# An Aromatic Patch Between Opposite Charges: A Nanobody Meets a Rieske Protein

Here is the chemical problem. The target is a Rieske domain-containing protein from Streptomyces, and the site is a cluster of aromatic side chains with positive charge on one side and negative on the other. A binder has to cover the greasy middle and still satisfy the charged edges.

Everything shown here, structures and binding outcomes alike, is computed; nothing has been measured.

Target sequence: MTHPVDSAVAPSAQVPSVTLKLDDIPERTPHPVTIGRRALLLFRYGDWVYATAARCTHQGVELADGELSGSLLRCPWHGVKFDIRTGARVNQPNCRDLRTFRTEVEDDQVTVYDQAISAPKGATS

The aromatic middle is the target's Tyr45, Trp48 and Tyr50. Arg28 and Arg85 supply positive charge, Asp47 and Glu104 negative.

The binder is a nanobody, which reaches the target with three loops, CDR1 to CDR3. Numbering simply counts along the chain, so it will not match standard antibody schemes.

Starting nanobody: QVQLQESGGGSVQAGGSLTLSCAASGYTSGLTFSGWFRQAPGKENEGVAAIDDILGRTTYADSVKGRFTISRDNAKDTVYLRMNSLKPEDTAIYYCASAWLPTDKPEGYKYWGQGTQVTVSS

Backbone model:
């Protein structure tokens, strides 16, 4: 059971991504996007864009119709809340945090990468 | 609440450098967006630089690009503005500000420091 793990992984330049116009992303409103088969949500605050997984970690419910208040996205079914900046689940123990993803903004373009960012875990673990 | 304290202001000749510091104290958990503003006499408050620690992104006013650098030391809850190649038109009171959410507007920042004077003589 002790197979060594080779760590020679290709650089992140091969990470799938999608690029869109910043102006096509509405302010403070969940905005669906896909990279290949991965569904993500974008959240725009001026020239800054956060990206999360599109589905709640509890039951796989679509989060696009959730209510966003500040940085807190409330799942429409069971009221689970996530901080979309970090993915941290705020109000339900024993559920996993929401994954967040790297974005870059340059000029009027936003690039979203299928690359999870290292965010601090919420208080839920 | 959060208190912000600027330091590092002063007088310098044109072409010189200064580094401003903004130390945050109080409940700073999750306070990851910071900016610097300046106000010259008779002028409106102008955004100078902003940093979002979660995204790792910085932005600058066109008038300071290439000369000013914003950075953050999270271990010390301190934001810096390194100002190089200073010009007389950079003379102003500089304010640091912080928010939980990114914003392009002064109204979106929740906490403000008291300001520190920077004077650049020709």
């Amino acid at each position: 059971m002790t197979h060594p793990v080779d760590s020679a992984v290709a650089p992140s330049a091969q990470v799938p991504s999608v690029t869109l116009k910043l102006d096509d992303i509405p302010e403070r409103t969940p905005h669906p996007v896909t990279i290949g088969r991965r569904a993500l949500l974008l959240f725009r605050y001026g020239d800054w864009v956060y990206a999360t997984a599109a589905r709640c970690t509890h039951q796989g419910v679509e989060l696009a119709d959730g209510e966003l208040s500040g940085s807190l996205l409330r799942c429409p079914w069971h009221g689970v809340k996530f901080d979309i900046r970090t993915g941290a689940r705020v109000n339900q123990p024993n559920c996993r945090d929401l994954r967040t993803f790297r974005t870059e903004v340059e000029d009027d373009q936003v690039t979203v990468y299928d690359q999870a960012i290292s965010a601090p875990k919420g208080a839920t673990s | 609440q959060v208190q912000l304290q600027e330091s590092g202001g002063g007088s310098v000749q044109a072409g010189g450098s200064l580094t401003l510091s903004c130390a945050a104290s109080g409940y700073t958990s999750g306070l990851t967006f910071s900016g610097w503003f300046r106000q010259a006499p008779g002028k409106e408050n102008e955004g100078v630089a902003a940093i979002d620690d979660i995204l790792g992104r910085t932005t600058y006013a066109d008038s300071v690009k290439g000369r000013f650098t914003i950075s953050r030391d999270n271990a010390k809850d301190t934001v810096y503005l390194r100002m190089n190649s200073l010009k007389p038109e950079d003379t102003a009171i500089y304010y640091c500000a912080s928010a939980w959410l990114p914003t392009d507007k002064p109204e979106g920042y929740k906490y403000w420091g008291q300001g520190t004077q920077v004077t650049v003589s020709s």

This is our first reference. Each step changes the nanobody, never the target, and a variant becomes the new reference only if its predicted binding is stronger.

## Asp52→Lys + Leu101→Ser

In CDR2, Asp52 packs against the target's Trp48 and hydrogen-bonds to Tyr50. In CDR3, Leu101 packs on Tyr45, Gly70 and Ser71. With both changed, predicted binding is much weaker, and the reference stays. The model finds no reliable placement for the variant. Probably the loss of leucine's greasy surface contributes, but the two changes cannot be separated.

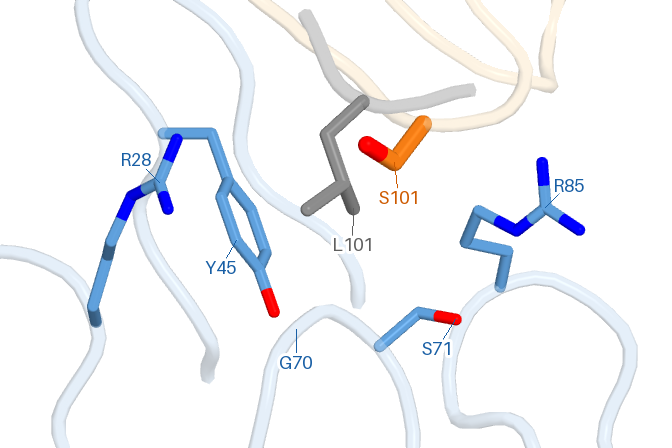
Close-up of Leu101→Ser, laid onto the earlier design's pose, with the old side chain in gray, the new one in orange and target residues, including Tyr45 and Ser71, in blue. Each close-up shows one of several predicted models, with close polar atoms joined by dashes; the text goes by what most predictions agree on, which may be fewer bonds.

## Leu101→Gly

Now Leu101 changes alone, with the same contacts at stake: Tyr45, Gly70 and Ser71. The change is predicted to be very harmful, and the reference stands. Again there is no trustworthy pose to read. Glycine has no side chain, so the likely cost is the leucine's packing.

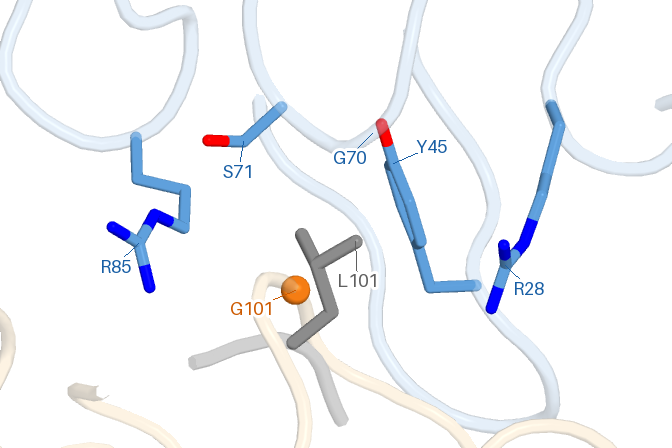
Close-up of Leu101→Gly, with the target's Tyr45, Gly70 and Ser71 among the residues drawn.

## Trp100→Glu + Leu101→Tyr

Trp100, also in CDR3, holds the target's Arg85 through a backbone hydrogen bond; its side chain has no listed role. Leu101 keeps its familiar packing. Together, these changes leave predicted binding reduced, and the reference is kept. The interface is not confidently resolved. Tyrosine is bulkier and more polar than leucine, which may suit this spot poorly, though the pair leaves the blame open.

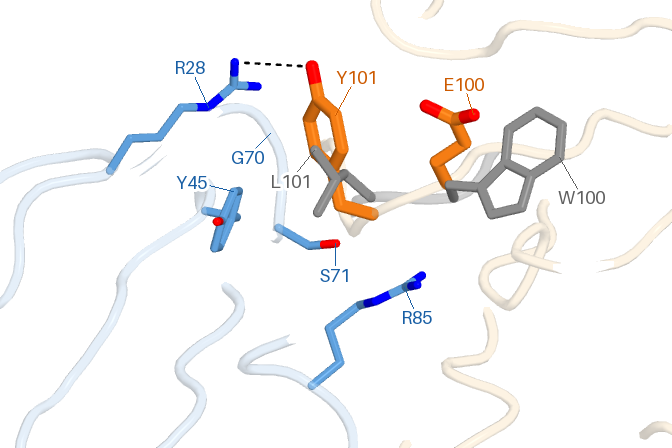
Close-up of Trp100→Glu and Leu101→Tyr, with the target's Arg85 and Tyr45 among the residues drawn.

## Arg57→Asp

Arg57 sits in CDR2. Its side chain hydrogen-bonds to the backbone of the target's Asp47 and packs on Trp48 and Val105. Swapped for aspartate, it leaves predicted binding far weaker, so the reference does not move. No dependable contacts replace the old ones. A negative charge beside Asp47 likely meets repulsion where arginine was welcome.

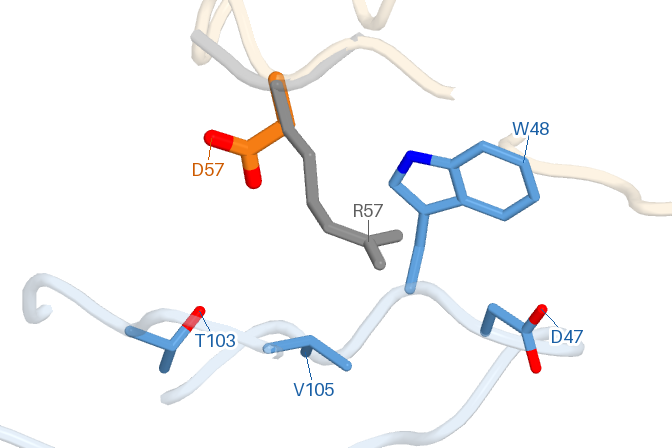
Close-up of Arg57→Asp, laid onto the earlier design's pose, with the target's Asp47, Trp48 and Val105 among the residues drawn.

## Ile54→Asp + Trp100→Gly

Ile54, in CDR2, packs on the target's Tyr50 and Arg85; Trp100 reaches Arg85 by its backbone. This pair is predicted to be harmful, and the reference carries on. The variant's pose is too uncertain to interpret. Aspartate could in principle attract Arg85, but it gives up isoleucine's greasy surface, which may matter more. The contribution of glycine is unknown.

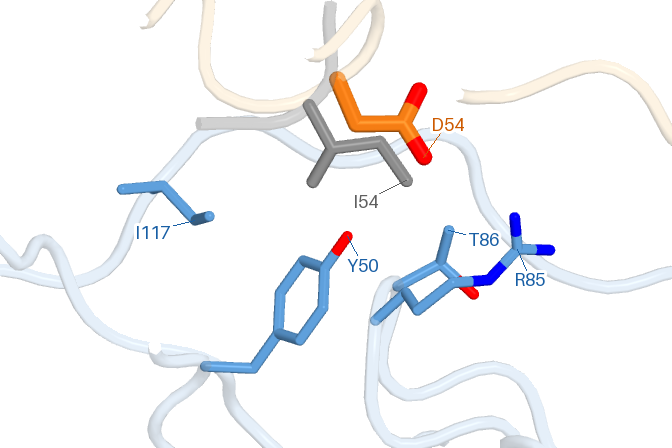
Close-up of Ile54→Asp, laid onto the earlier design's pose, with the target's Tyr50 and Arg85 among the residues drawn.

## Ile54→Phe

Here Ile54 changes alone, and the replacement is still greasy, only larger and aromatic. The residue it replaces packs on Tyr50 and Arg85 of the target. Predicted binding drops sharply, and the reference remains. The model does not commit to an arrangement. Since phenylalanine is hydrophobic too, its greater size is the likelier trouble.

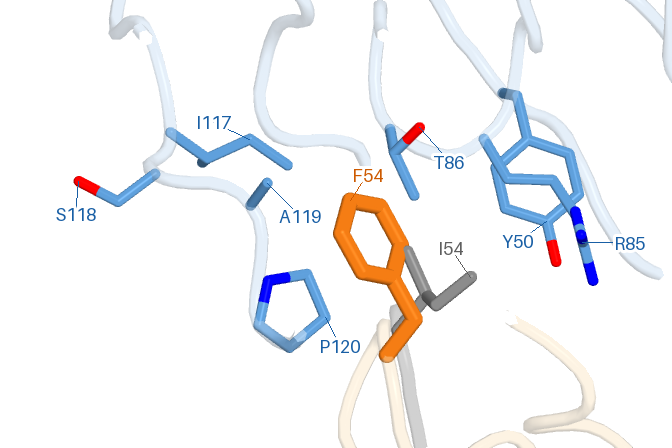
Close-up of Ile54→Phe, with the target's Tyr50, Arg85 and Pro120 among the residues drawn.

## Leu101→Glu + Asp104→Arg

Leu101 packs on the target's Tyr45, Gly70 and Ser71. Asp104, further along CDR3, lies near Asp47, a like charge. Reversing that charge might look attractive, yet the pair is predicted to be severely harmful, and the reference holds. No contact can be assigned with confidence. A charged glutamate is a poor stand-in for leucine's packing, but the arginine's share is not isolated.

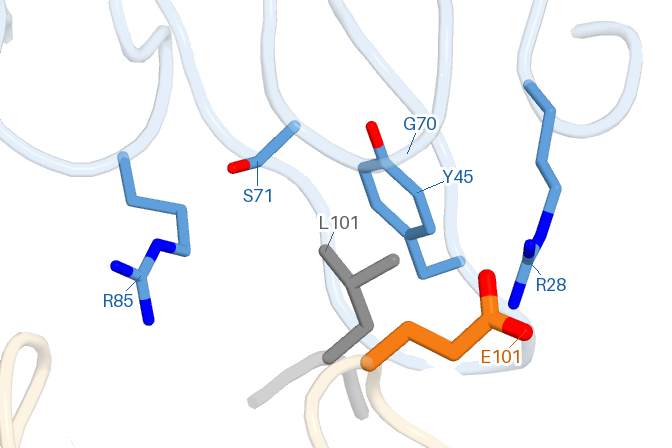
Close-up of Leu101→Glu, laid onto the earlier design's pose, with the target's Tyr45, Gly70 and Ser71 among the residues drawn.

## Asp52→His + Asp104→Gly

Asp52 packs on the target's Trp48 and hydrogen-bonds to Tyr50, while Asp104 sits uncomfortably near Asp47. The double change makes predicted binding much weaker; the reference is unchanged. With no settled pose, the contacts do not explain the result, and either change could be responsible.

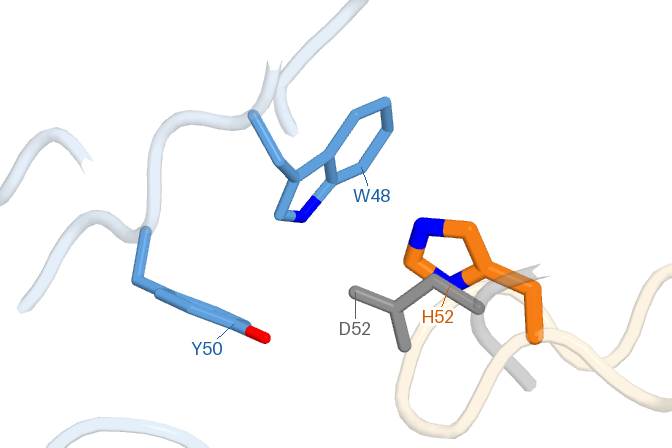
Close-up of Asp52→His, with the target's Trp48 and Tyr50 drawn.

## Asp53→Glu + Thr59→Gln

Both residues belong to CDR2. Asp53 has no steady contact with the target; Thr59 packs on Trp48. This time predicted binding is stronger, and the variant becomes the new reference. Gln59 keeps the Trp48 packing and adds a hydrogen bond to Asp47, while Glu53 makes only marginal contact with Pro120. The longer polar side chain at 59 may explain the gain, though the changes came together.

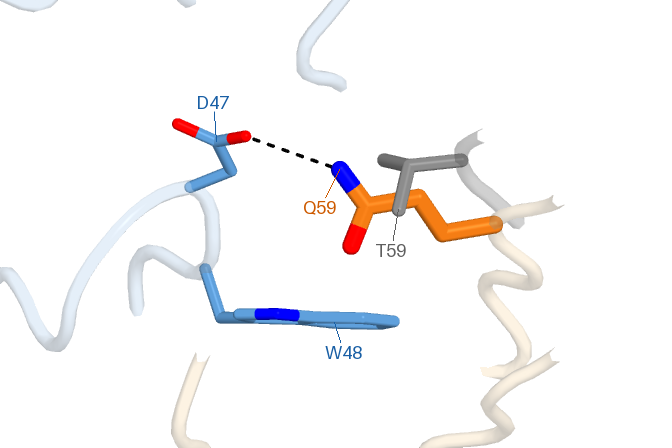
Close-up of Thr59→Gln, with the target's Asp47 and Trp48 drawn.

## Pro102→Asp

Pro102, in CDR3, packs into the aromatic middle: the target's Tyr45, Trp48 and Tyr50. Aspartate here is predicted to be strongly harmful, so the reference stays put. The variant has no well-defined interface. The simplest inference is that a charged side chain replaces proline's greasy packing poorly among aromatic rings.

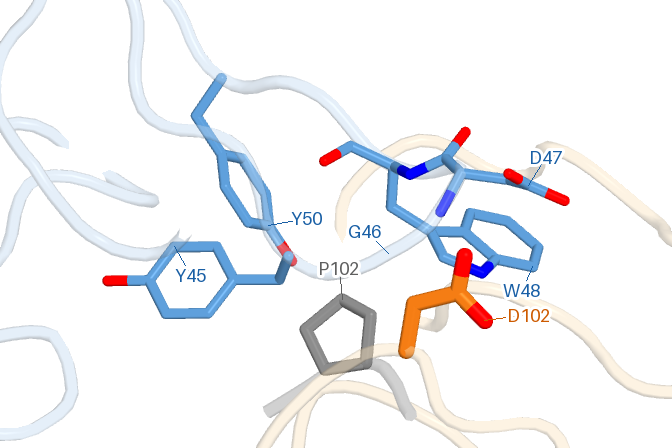
Close-up of Pro102→Asp, laid onto the earlier design's pose, with the target's Tyr45, Trp48 and Tyr50 among the residues drawn.

## Asp52→Asn + Gln59→Arg

Asp52 packs on the target's Trp48 and Tyr50 and hydrogen-bonds to Tyr50. Gln59 hydrogen-bonds to Asp47 and packs on Trp48. Predicted binding is improved, and this pair enters the reference. Asn52 keeps the Tyr50 hydrogen bond and the Trp48 packing; Arg59 bonds to Asp47's backbone and still packs on Trp48. Nearby, Arg57 trades its Asp47, Trp48 and Val105 contacts for a salt bridge with Glu104. More positive charge near the acidic edge may help, but neither change is tested alone.

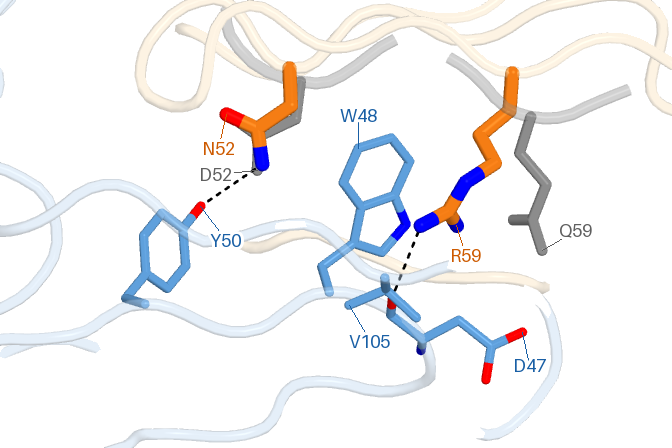
Close-up of Asp52→Asn and Gln59→Arg, with the target's Asp47, Trp48 and Tyr50 among the residues drawn.

## Ile54→Pro

In the current reference, Ile54 packs on four target residues: Tyr50, Arg85, Thr86 and Pro120. Proline in its place leaves predicted binding far weaker, and the reference is retained. The model offers no firm pose. Proline is greasy but smaller and more rigid, so it probably cannot fill the same space.

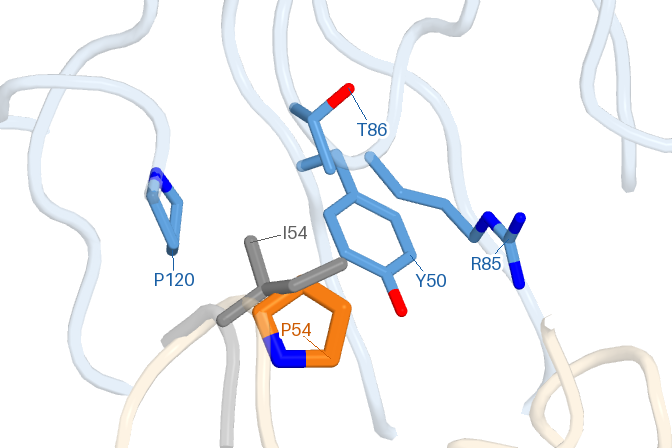
Close-up of Ile54→Pro, with the target's Tyr50, Arg85, Thr86 and Pro120 drawn.

## Asn52→Leu + Leu55→Pro

Asn52 packs on the target's Trp48 and hydrogen-bonds to Tyr50; Leu55, also in CDR2, packs on Tyr50. Changing both is predicted to be highly harmful, and the reference survives. The new contacts cannot be read. Leucine cannot make asparagine's side-chain hydrogen bond, a plausible part of the loss, but the proline may weigh just as much.

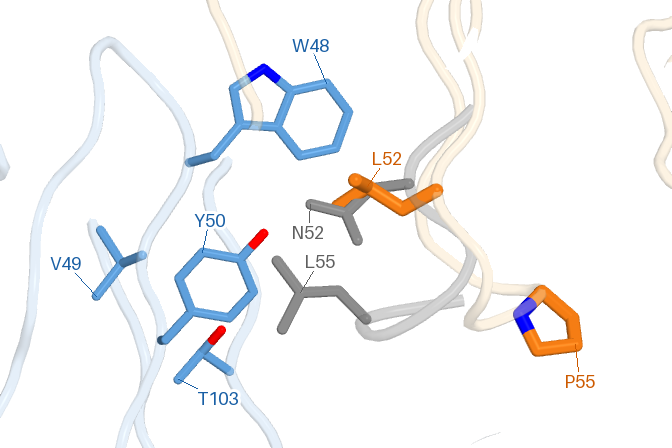
Close-up of Asn52→Leu and Leu55→Pro, laid onto the earlier design's pose, with the target's Trp48, Val49 and Tyr50 among the residues drawn.

## Trp100→Glu

Trp100 returns, now by itself. Its one listed contact is the backbone hydrogen bond to the target's Arg85. The change is predicted to be helpful, and Glu100 joins the reference. That backbone bond persists, and no new contact appears. Negative charge near Arg85 may be favorable, which is an inference from charge alone.

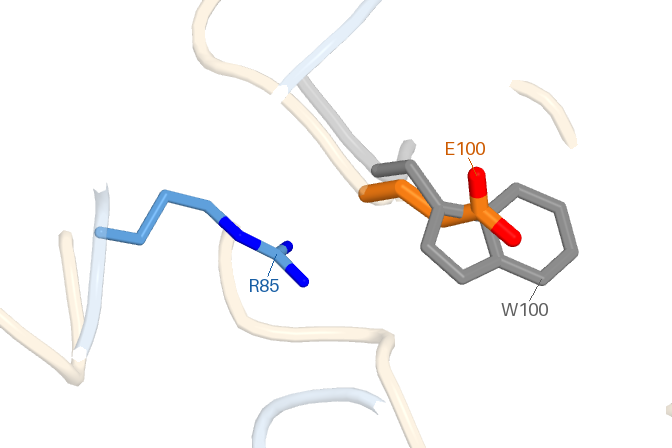
Close-up of Trp100→Glu, with the target's Arg85 drawn.

## Arg59→Lys + Thr103→Pro

Arg59 hydrogen-bonds to the backbone of the target's Asp47 and packs on Trp48. Thr103, in CDR3, has no steady contact. Predicted binding is stronger again, and both changes are carried forward. Lys59 forms a salt bridge with Asp47 and keeps Trp48; Pro103 only grazes Arg28. Elsewhere, Leu55 gains Val49, and Leu101 gains Tyr50 and Arg85. The salt bridge is a reasonable explanation, but proline's part is unresolved.

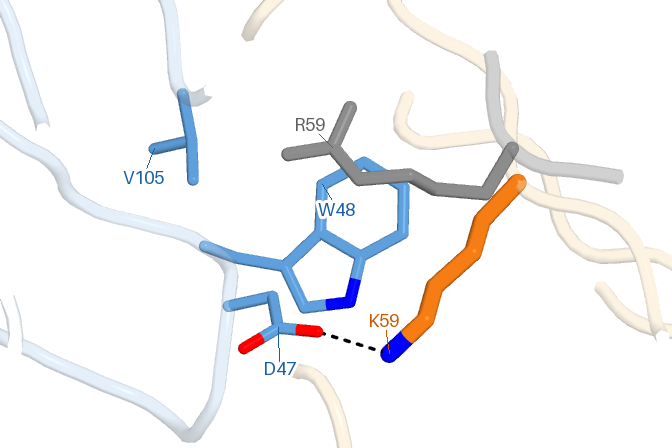
Close-up of Arg59→Lys, with the target's Asp47, Trp48 and Val105 drawn.

## Thr32→Gln

Thr32, in CDR1, hydrogen-bonds to the target's Arg85 and packs on Ala123. With glutamine, predicted binding is reduced, and the reference stays as it is. The modelled pose shifts, leaving Gln32 with only a faint touch on Arg85. The longer side chain probably fits less well than compact threonine.

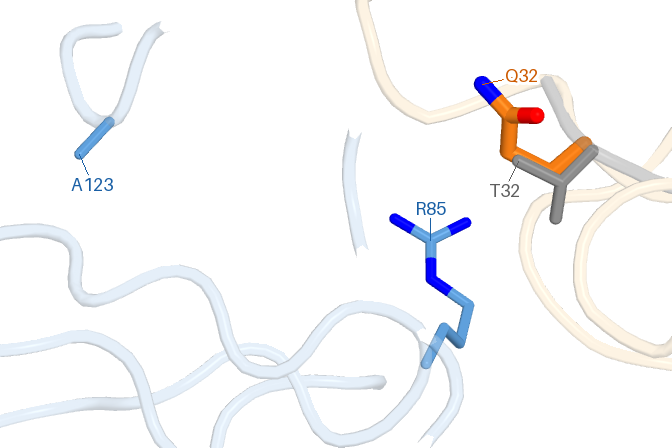
Close-up of Thr32→Gln, with the target's Arg85 and Ala123 drawn.

## The design that stands

The overall best is the reference formed at Arg59→Lys + Thr103→Pro. Its predicted binding is much stronger than the starting nanobody's, and its modelled interface is confident. It differs from the start by Asp52→Asn, Asp53→Glu, Thr59→Lys, Trp100→Glu and Thr103→Pro.

Final nanobody: QVQLQESGGGSVQAGGSLTLSCAASGYTSGLTFSGWFRQAPGKENEGVAAINEILGRTKYADSVKGRFTISRDNAKDTVYLRMNSLKPEDTAIYYCASAELPPDKPEGYKYWGQGTQVTVSS

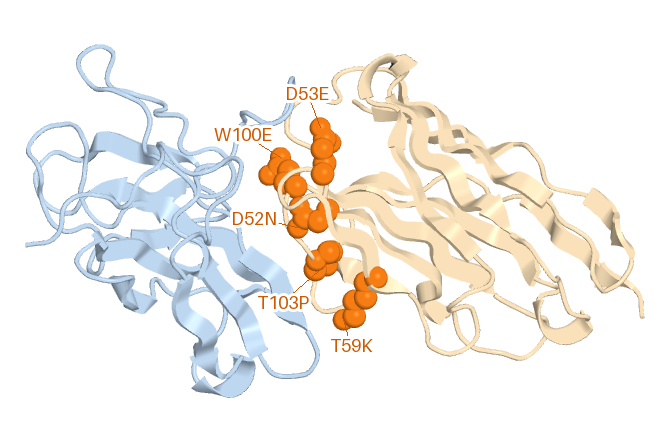
The whole final complex, target in pale blue and binder in pale orange, with the side chains that differ from the start as orange spheres.

## What this target wants from a binder

The predictions favor greasy side chains of the right size over the aromatic middle. Ile54 is the clearest case: phenylalanine and proline each fail alone. Leu101 loses to glycine alone, and every other replacement tried there also fails, though always with a partner. Pro102 should not become aspartate.

At the acidic edge, the predictions favor positive charge. Arg57 should not turn negative. Position 59 does well with a longer polar or positive side chain that reaches Asp47, ending in lysine, although each of those gains came with a second change.

Position 52 seems to want a small polar side chain that hydrogen-bonds to Tyr50. Asparagine serves; lysine, histidine and leucine appear only in losing pairs, so the case against them is suggestive.

Near Arg85, glutamate at position 100 is favored, and compact Thr32 is better than glutamine. The main things to avoid are charge in the aromatic middle, negative charge beside Asp47, and bulk where isoleucine already fits.